# Mutating a nanobody against a WYL domain-containing protein

The target is a WYL domain-containing protein from Flavobacteriaceae: MYVKAQVKKAIIDKRNIFIKYRKFDGDISERLVSDLDYNNSYTDDGFYNDHIKGFCHLRGEERTFRVSRITSITLL

The starting nanobody, numbered sequentially like the target: QVQLQESGGGLVQAGGSLRLSCAASGRTSGIEYMGWYRQAPGKERELVATITSGGEPFYADSVRGRFTIARDNAKNTVYLQMNSLNPEDTAVYYCNAVGRDSSGRRKEAYWGQGTQVTVSS

Predicted starting complex, target first:
């Protein structure tokens, strides 16, 4: 999948990403995220296979994002 | 530790231009990113543009080609040139900076108070 491949590339290359992220309520938010890494220890009910973590510039804090909710990704 | 002061907002007719400025003061040596976000009534705050200390810009799709971000490192100031403004650009515009704390271990985000931009038809 394109998003999965770009996430892997961003983590390997230590690049920031700009994402469009589908929240649970269906709304799209835009996030600039730095210091990316996998967070695959974050699992519940078996429907979370891939998670990433990083510093969310909008929130000013580290956040976890489910890769399946990323609808758009740009590597910076 | 970092204070941001915006200026340049105001009322402008559709098709017009405005230039926003944001000066950073305090511990500015740790700033890695400066940029602009905006928030319209009833909407979430959204990225407009960001620029690295090396001058590499990034733009949200909604403003690409119309807005230009520039940074003057000697003045610790970031600028947003906004051209071809339309009513959908009406929002409070917030200056943002992201850098590391004095230890170098933690990133921190800083925000200005915001400046109103109103685009009338």
């Amino acid at each position: 999948m394109y998003v999965k491949a770009q996430v892997k590339k961003a983590i390997i290359d230590k690049r920031n990403i700009f994402i469009k992220y589908r929240k649970f309520d269906g709304d799209i938010s835009e996030r600039l995220v730095s210091d990316l890494d996998y967070n695959n220890s974050y699992t519940d009910d078996g429907f979370y296979n891939d998670h990433i973590k990083g510093f969310c510039h909008l929130r000013g804090e580290e956040r976890t994002f489910r890769v399946s909710r990323i609808t758009s990704i740009t590597l910076l | 530790q970092v204070q941001l002061q915006e200026s340049g907002g105001g009322l402008v007719q559709a098709g017009g231009s405005l230039r926003l400025s944001c000066a950073a003061s305090g511990r500015t040596s740790g700033i890695e990113y400066m940029g602009w976000y905006r928030q319209a009534p009833g909407k979430e705050r959204e990225l407009v543009a960001t620029i690295t200390s090396g001058g590499e810009p990034f733009y949200a799709d909604s403003v690409r080609g119309r807005f230009t971000i520039a940074r003057d490192n000697a003045k610790n100031t970031v600028y947003l040139q906004m051209n071809s403004l339309n009513p959908e650009d009406t929002a409070v515009y917030y200056c943002n900076a992201v850098g590391r704390d004095s230890s170098g271990r933690r990133k921190e985000a800083y925000w200005g108070q915001g400046t109103q931009v109103t685009v009338s038809s």

Every structure and effect described here comes from a computer prediction of the interface, not from measurement.

## The CDR loops around target H57

What happens with Y to E at position 33 and F to S at position 58? In CDR1, Y33 hydrogen-bonds to the target's N16 and packs on its H57, while F58 in CDR2 rests on target F18 and L76. The predicted effect is strongly negative, leaving no reliable binding pose. Trading both rings for smaller polar groups probably removes too much packing surface.

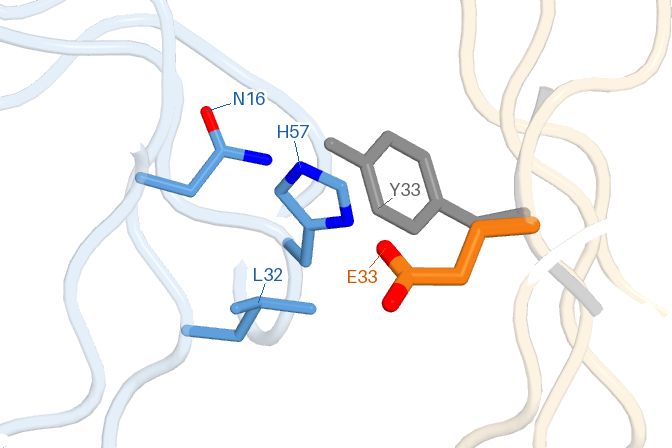
Y to E at position 33 near N16, L32 and H57, with the old side chain gray, the new one orange and target residues blue. Here and below, any dashes link polar atoms that lie close in one sampled model; the text follows the consensus of the predictions, so the two can differ.

How about N to F at position 96 and V to I at position 98, both in CDR3? N96 grazes target H57, and V98 sits against target F55 and H57. A large loss is predicted, and the nanobody finds no settled position. Both replacements are bigger, so crowding is plausible.

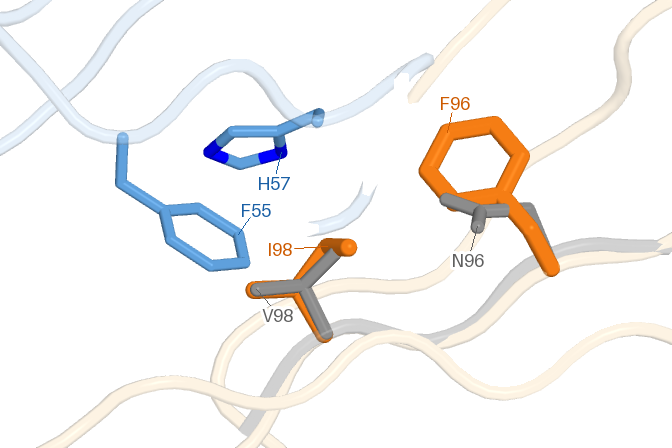
The mutations at 96 and 98, laid onto the parent's pose near target F55 and H57.

What do Y to L at position 33 and K to V at position 107 do? Y33 contacts target N16 and H57, and K107 in CDR3 lies on target F55 and D35, forming a salt bridge with the latter. The pair is expected to hurt badly. No dependable pose remains, and although neither new side chain can hydrogen-bond, the trial cannot separate their effects.

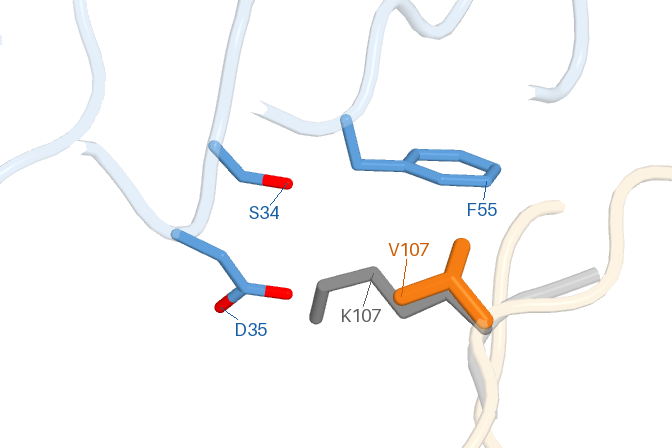
K to V at position 107, laid onto the parent's pose near target S34, D35 and F55.

What follows from Y to Q at position 33, F to W at position 58 and A to V at position 109? Y33 and F58 hold their original contacts, and A109 brushes target F55, H57 and G60. This trial is predicted to be deleterious, with an uncertain pose. Glutamine can hydrogen-bond but lacks tyrosine's flat ring, and the other two mutations add bulk that may not fit.

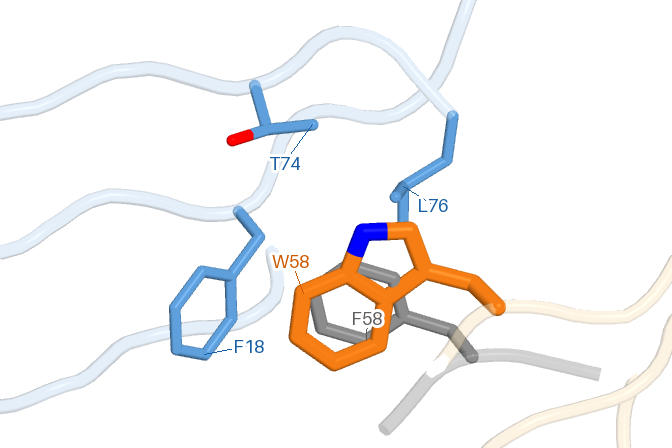
F to W at position 58 beside target F18, T74 and L76.

What about T to K at position 50, V to I at position 98 and A to K at position 109? T50 in CDR2 leans on target L32, while V98 and A109 lie by target F55 and H57. The result is a steep predicted loss with no trustworthy pose. Long, charged lysines may suit these largely nonpolar surroundings poorly, though I98 is also a suspect.

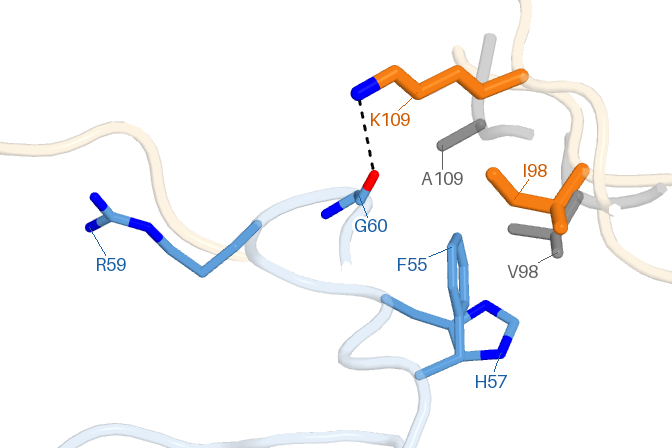
The mutations at 98 and 109 near target F55, H57, R59 and G60.

## The face formed by target F55 and L32

What does K to L at position 107 do alone? The lysine packs on target F55 and pairs with target D35. The mutation is predicted to be beneficial, and it enters the parent sequence, the running best on which later trials build. L107 keeps the F55 contact, and the nanobody's Y33 now also reaches target L32. The salt bridge appears dispensable, perhaps because nonpolar contact with the F55 ring matters more here.

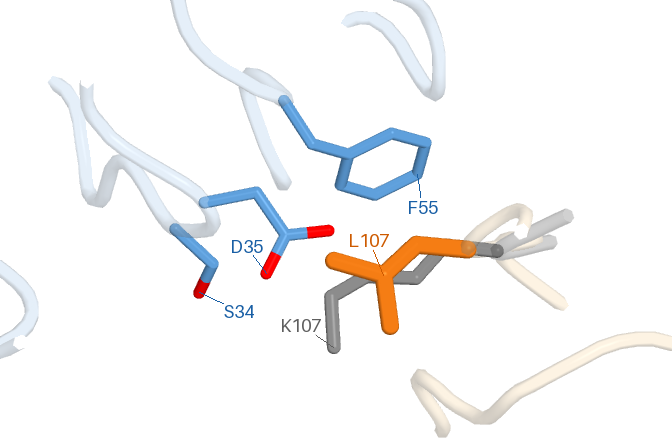
K to L at position 107 beside target S34, D35 and F55.

How does the new parent respond to Y to L at position 33 and L to T at position 107? Y33 touches target N16, L32 and H57, and L107 lies on target F55. The predicted effect is sharply negative, and the pose becomes unreliable. L33 also featured in an earlier loss, which casts suspicion on removing the tyrosine, though both trials changed position 107 too.

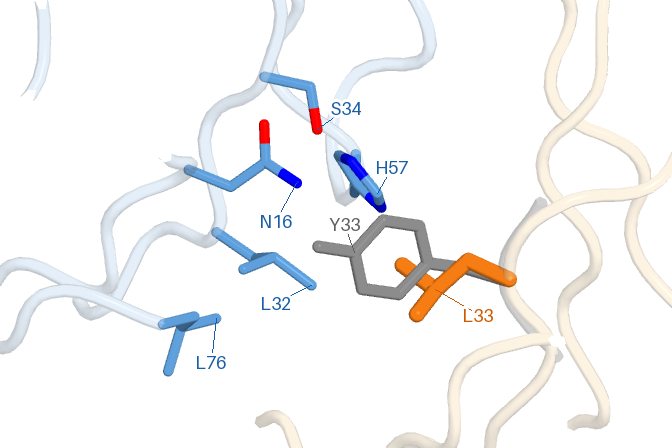
Y to L at position 33, laid onto the parent's pose near target N16, L32, S34, H57 and L76.

What comes of N to S at position 96 and V to E at position 98? N96 skims target H57, and V98 packs on target F55 and H57. These mutations are expected to hurt greatly, leaving no clear pose. Burying a carboxylate where valine met two rings is probably costly.

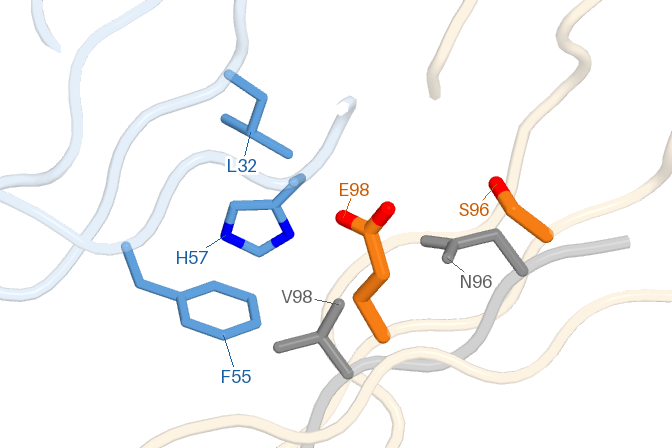
The mutations at 96 and 98 near target L32, F55 and H57.

And T to M at position 50 with V to F at position 98? T50 now only grazes target L32, and V98 remains against target F55 and H57. A heavy loss is predicted, again without a credible pose. Both new residues are hydrophobic, so size may be the problem.

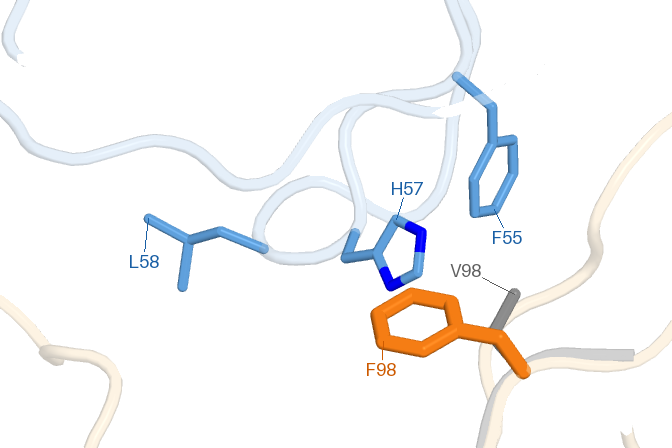
V to F at position 98, laid onto the parent's pose near target F55, H57 and L58.

## CDR2 and the later part of CDR3

What happens with F to I at position 58, L to P at position 107 and E to P at position 108? F58 covers target F18 and L76, L107 packs on target F55, and E108 just reaches that ring. The trio brings a predicted gain and joins the parent sequence. I58 adds target L32 to its contacts, while both prolines touch F55 lightly. The nanobody's R106 now packs on target D35, and its D61 makes a backbone hydrogen bond with target E30, despite their like charges. Better packing or a stiffer CDR3 could be responsible, but no mutation is isolated.

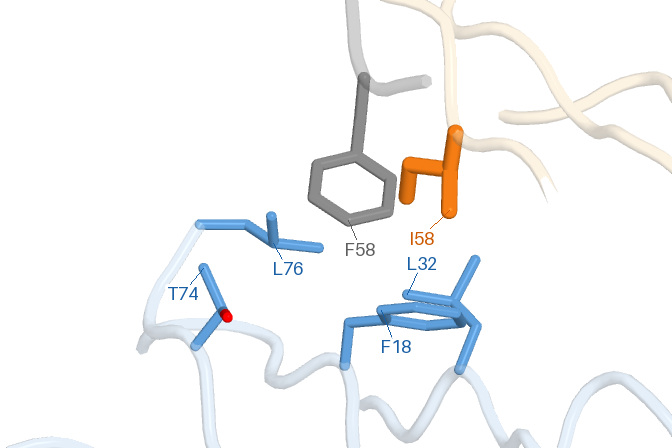
F to I at position 58 among target F18, L32, T74 and L76.

What about T to N at position 50, N to Q at position 96 and R to S at position 106? T50 brushes target L32, N96 now hydrogen-bonds to the backbone of target H57, and R106 lies on target F55 and D35, salt-bridging the aspartate. The combination is predicted to be deleterious. N50 packs on L32 and Q96 keeps the hydrogen bond, but S106 loses D35. The nanobody's R100 also loses its salt bridge to D35, and A109 its backbone hydrogen bond to target G60, suggesting that CDR3 has shifted.

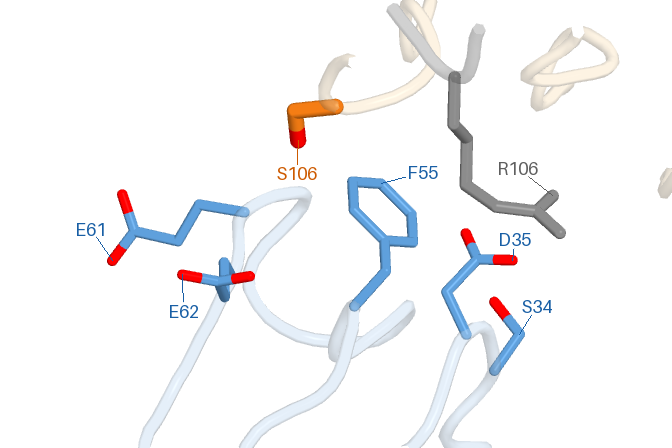
R to S at position 106 near target S34, D35, F55, E61 and E62.

## Position 96 and the target's backbone

What does N to D at position 96 do? The asparagine hydrogen-bonds to the backbone of target H57. The predicted effect is severely negative, with no stable pose found. Aspartate has nearly the same shape but is charged and cannot donate a hydrogen bond, so the amide's chemistry seems to matter.

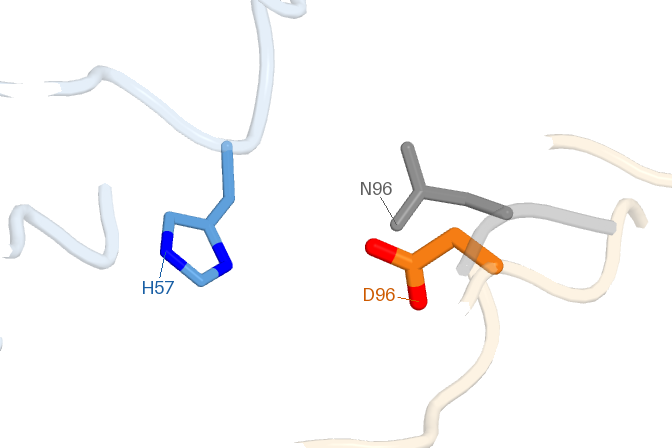
N to D at position 96 beside target H57.

And N to T at position 96, replacing that same partner of target H57? This is expected to hurt, though less than aspartate. T96 makes no lasting contact with the target. Its hydroxyl probably falls short of the backbone that asparagine and glutamine both reach, but it introduces no charge.

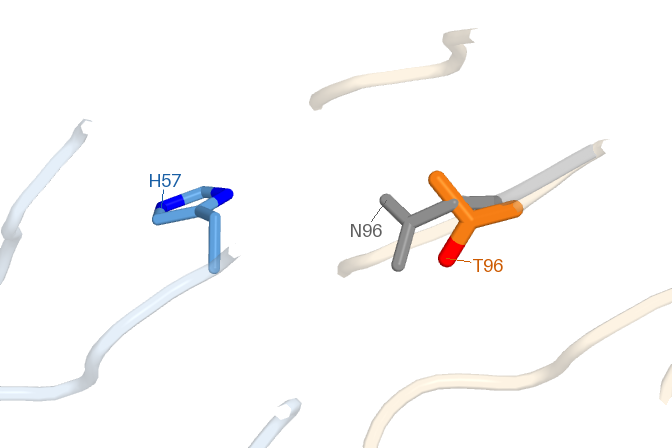
N to T at position 96 beside target H57.

## The loops around target D35 and F55

What results from Y to R at position 33, I to F at position 58 and R to E at position 100? Y33 contacts target N16, L32 and H57, I58 contacts target F18, L32 and L76, and R100 salt-bridges target D35. The predicted loss is large and the pose uncertain. F58 was tolerated earlier, so likelier causes are the missing tyrosine or repulsion between E100 and D35.

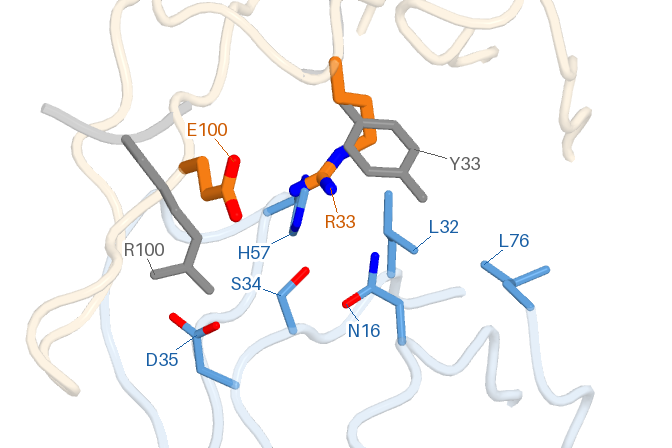
The mutations at 33 and 100, laid onto the parent's pose near target N16, L32, S34, D35, H57 and L76.

How do I to L at position 58, R to H at position 100 and R to N at position 106 fare? I58 sits on target F18, L32 and L76, and both arginines pair with target D35. They are predicted to be highly deleterious, yielding no convincing pose. Losing both positive charges near D35 may explain it, although leucine's different branching could contribute.

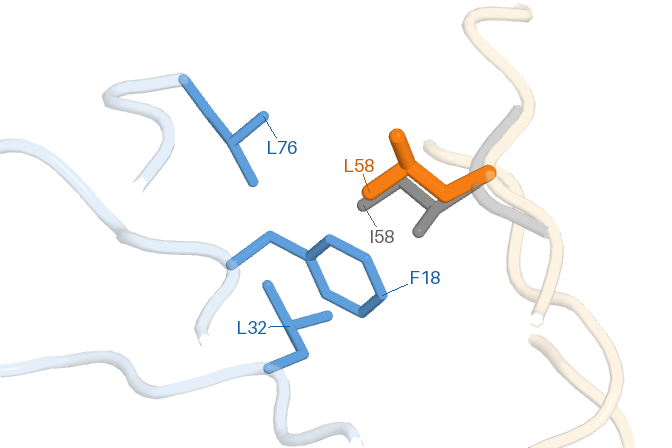
I to L at position 58, laid onto the parent's pose near target F18, L32 and L76.

What about S to D at position 53, P to K at position 107 and P to V at position 108? S53 has no persistent target contact, and both prolines graze target F55, with P108 also near target G60. The trial is predicted to be neutral, so the parent sequence stays. D53 remains out of contact and V108 brushes F55. K107 packs on target S34, D35 and F55 while R106 lets go of D35 and F55, so one may stand in for the other.

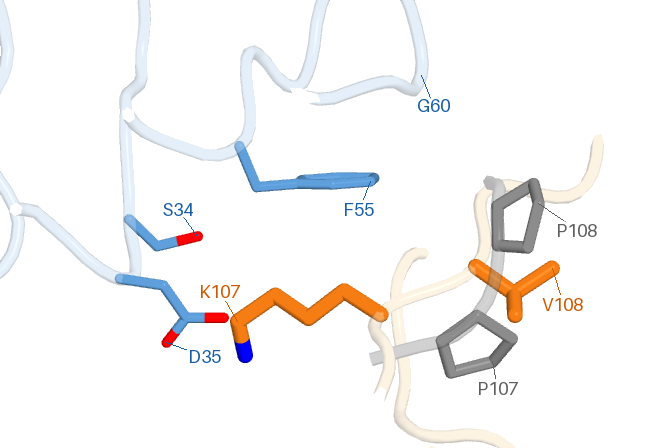
The mutations at 107 and 108 near target S34, D35, F55 and G60.

What follows from T to I at position 50, R to Q at position 106 and P to S at position 108? T50 skims target L32, R106 engages target D35 and F55, and P108 lightly meets target F55 and G60. The predicted effect is negative. I50 packs on L32 but I58 loses it, Q106 leaves the interface, and S108 only grazes F55. The nanobody's A109 again loses its backbone bond to G60, which may be part of the cost.

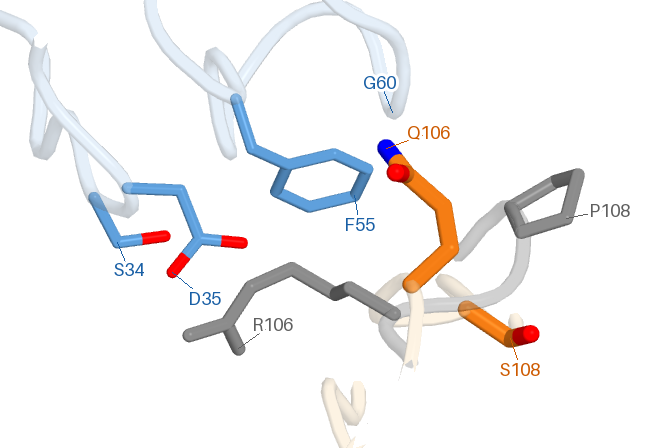
The mutations at 106 and 108 near target S34, D35, F55 and G60.

What do Y to M at position 33 and P to Y at position 108 do? Y33 bonds to target N16 and packs on target L32 and H57, while P108 brushes target F55 and G60. The pair is expected to hurt substantially. M33 loses the hydrogen bond and hardly reaches L32 and H57, Y108 makes no consistent contact, and R106 disengages. The weakened contacts at position 33 are a likely cause.

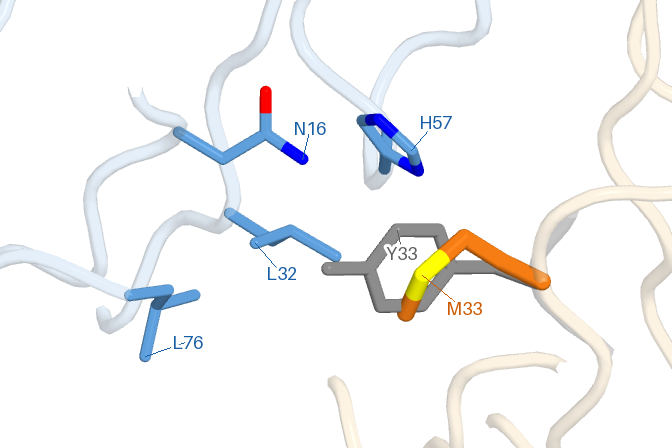
Y to M at position 33 near target N16, L32, H57 and L76.

What comes of T to S at position 52 and P to T at position 108? T52 makes no regular target contact, and P108 skims target F55 and G60. These mutations are expected to help, and both enter the parent sequence. S52 stays off the target, T108 grazes F55, and P107 packs on that ring as R106 releases it and target D35. The same exchange occurred in the previous trial, so the contacts do not explain the gain.

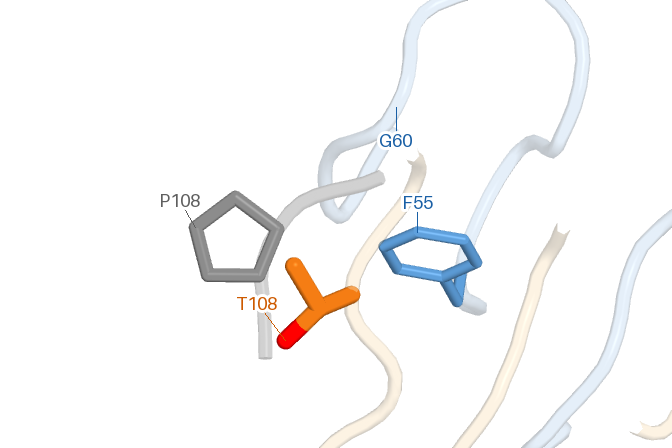
P to T at position 108 near target F55 and G60.

## What this target wants

The best design carries S52, I58, P107 and T108. It is predicted to be far better than the start and has a confidently modelled interface: QVQLQESGGGLVQAGGSLRLSCAASGRTSGIEYMGWYRQAPGKERELVATISSGGEPIYADSVRGRFTIARDNAKNTVYLQMNSLNPEDTAVYYCNAVGRDSSGRRPTAYWGQGTQVTVSS

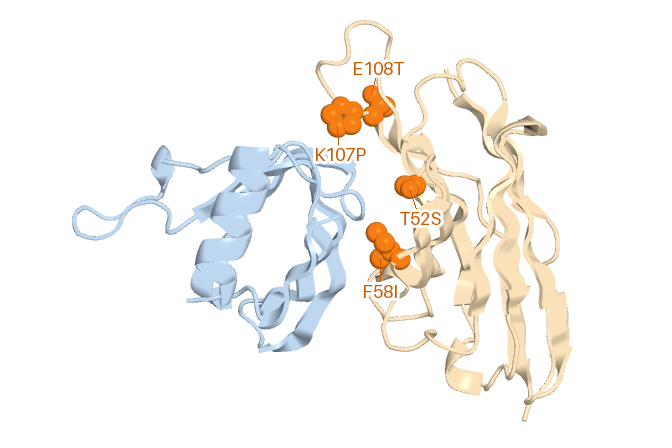
The final complex, with the target pale blue, the nanobody pale orange and side chains that differ from the start as orange spheres.

The predictions favor keeping Y33, whose ring and hydroxyl serve target L32, H57 and N16, and compact V98 against target F55 and H57. Every trial replacing either brought a predicted loss, though always alongside other mutations. Position 96 has more direct support, favoring asparagine's neutral amide over aspartate or threonine.

Elsewhere, the predictions favor hydrophobic side chains such as I58 on the target's F18, L32 and L76 patch, and leucine or proline at 107 against target F55. R100 supplies a positive charge for target D35, whereas the salt bridges from 106 and 107 appear expendable. The framework contributes too, though untested by mutation: Y37 and R45 pack on target L58, L47 packs on target F18, and E44 and D61 pair with target K23 and K20, respectively.

The predictions argue against losing the ring at 33, adding bulk or charge at 96 and 98, and stripping the positive charges that face target D35.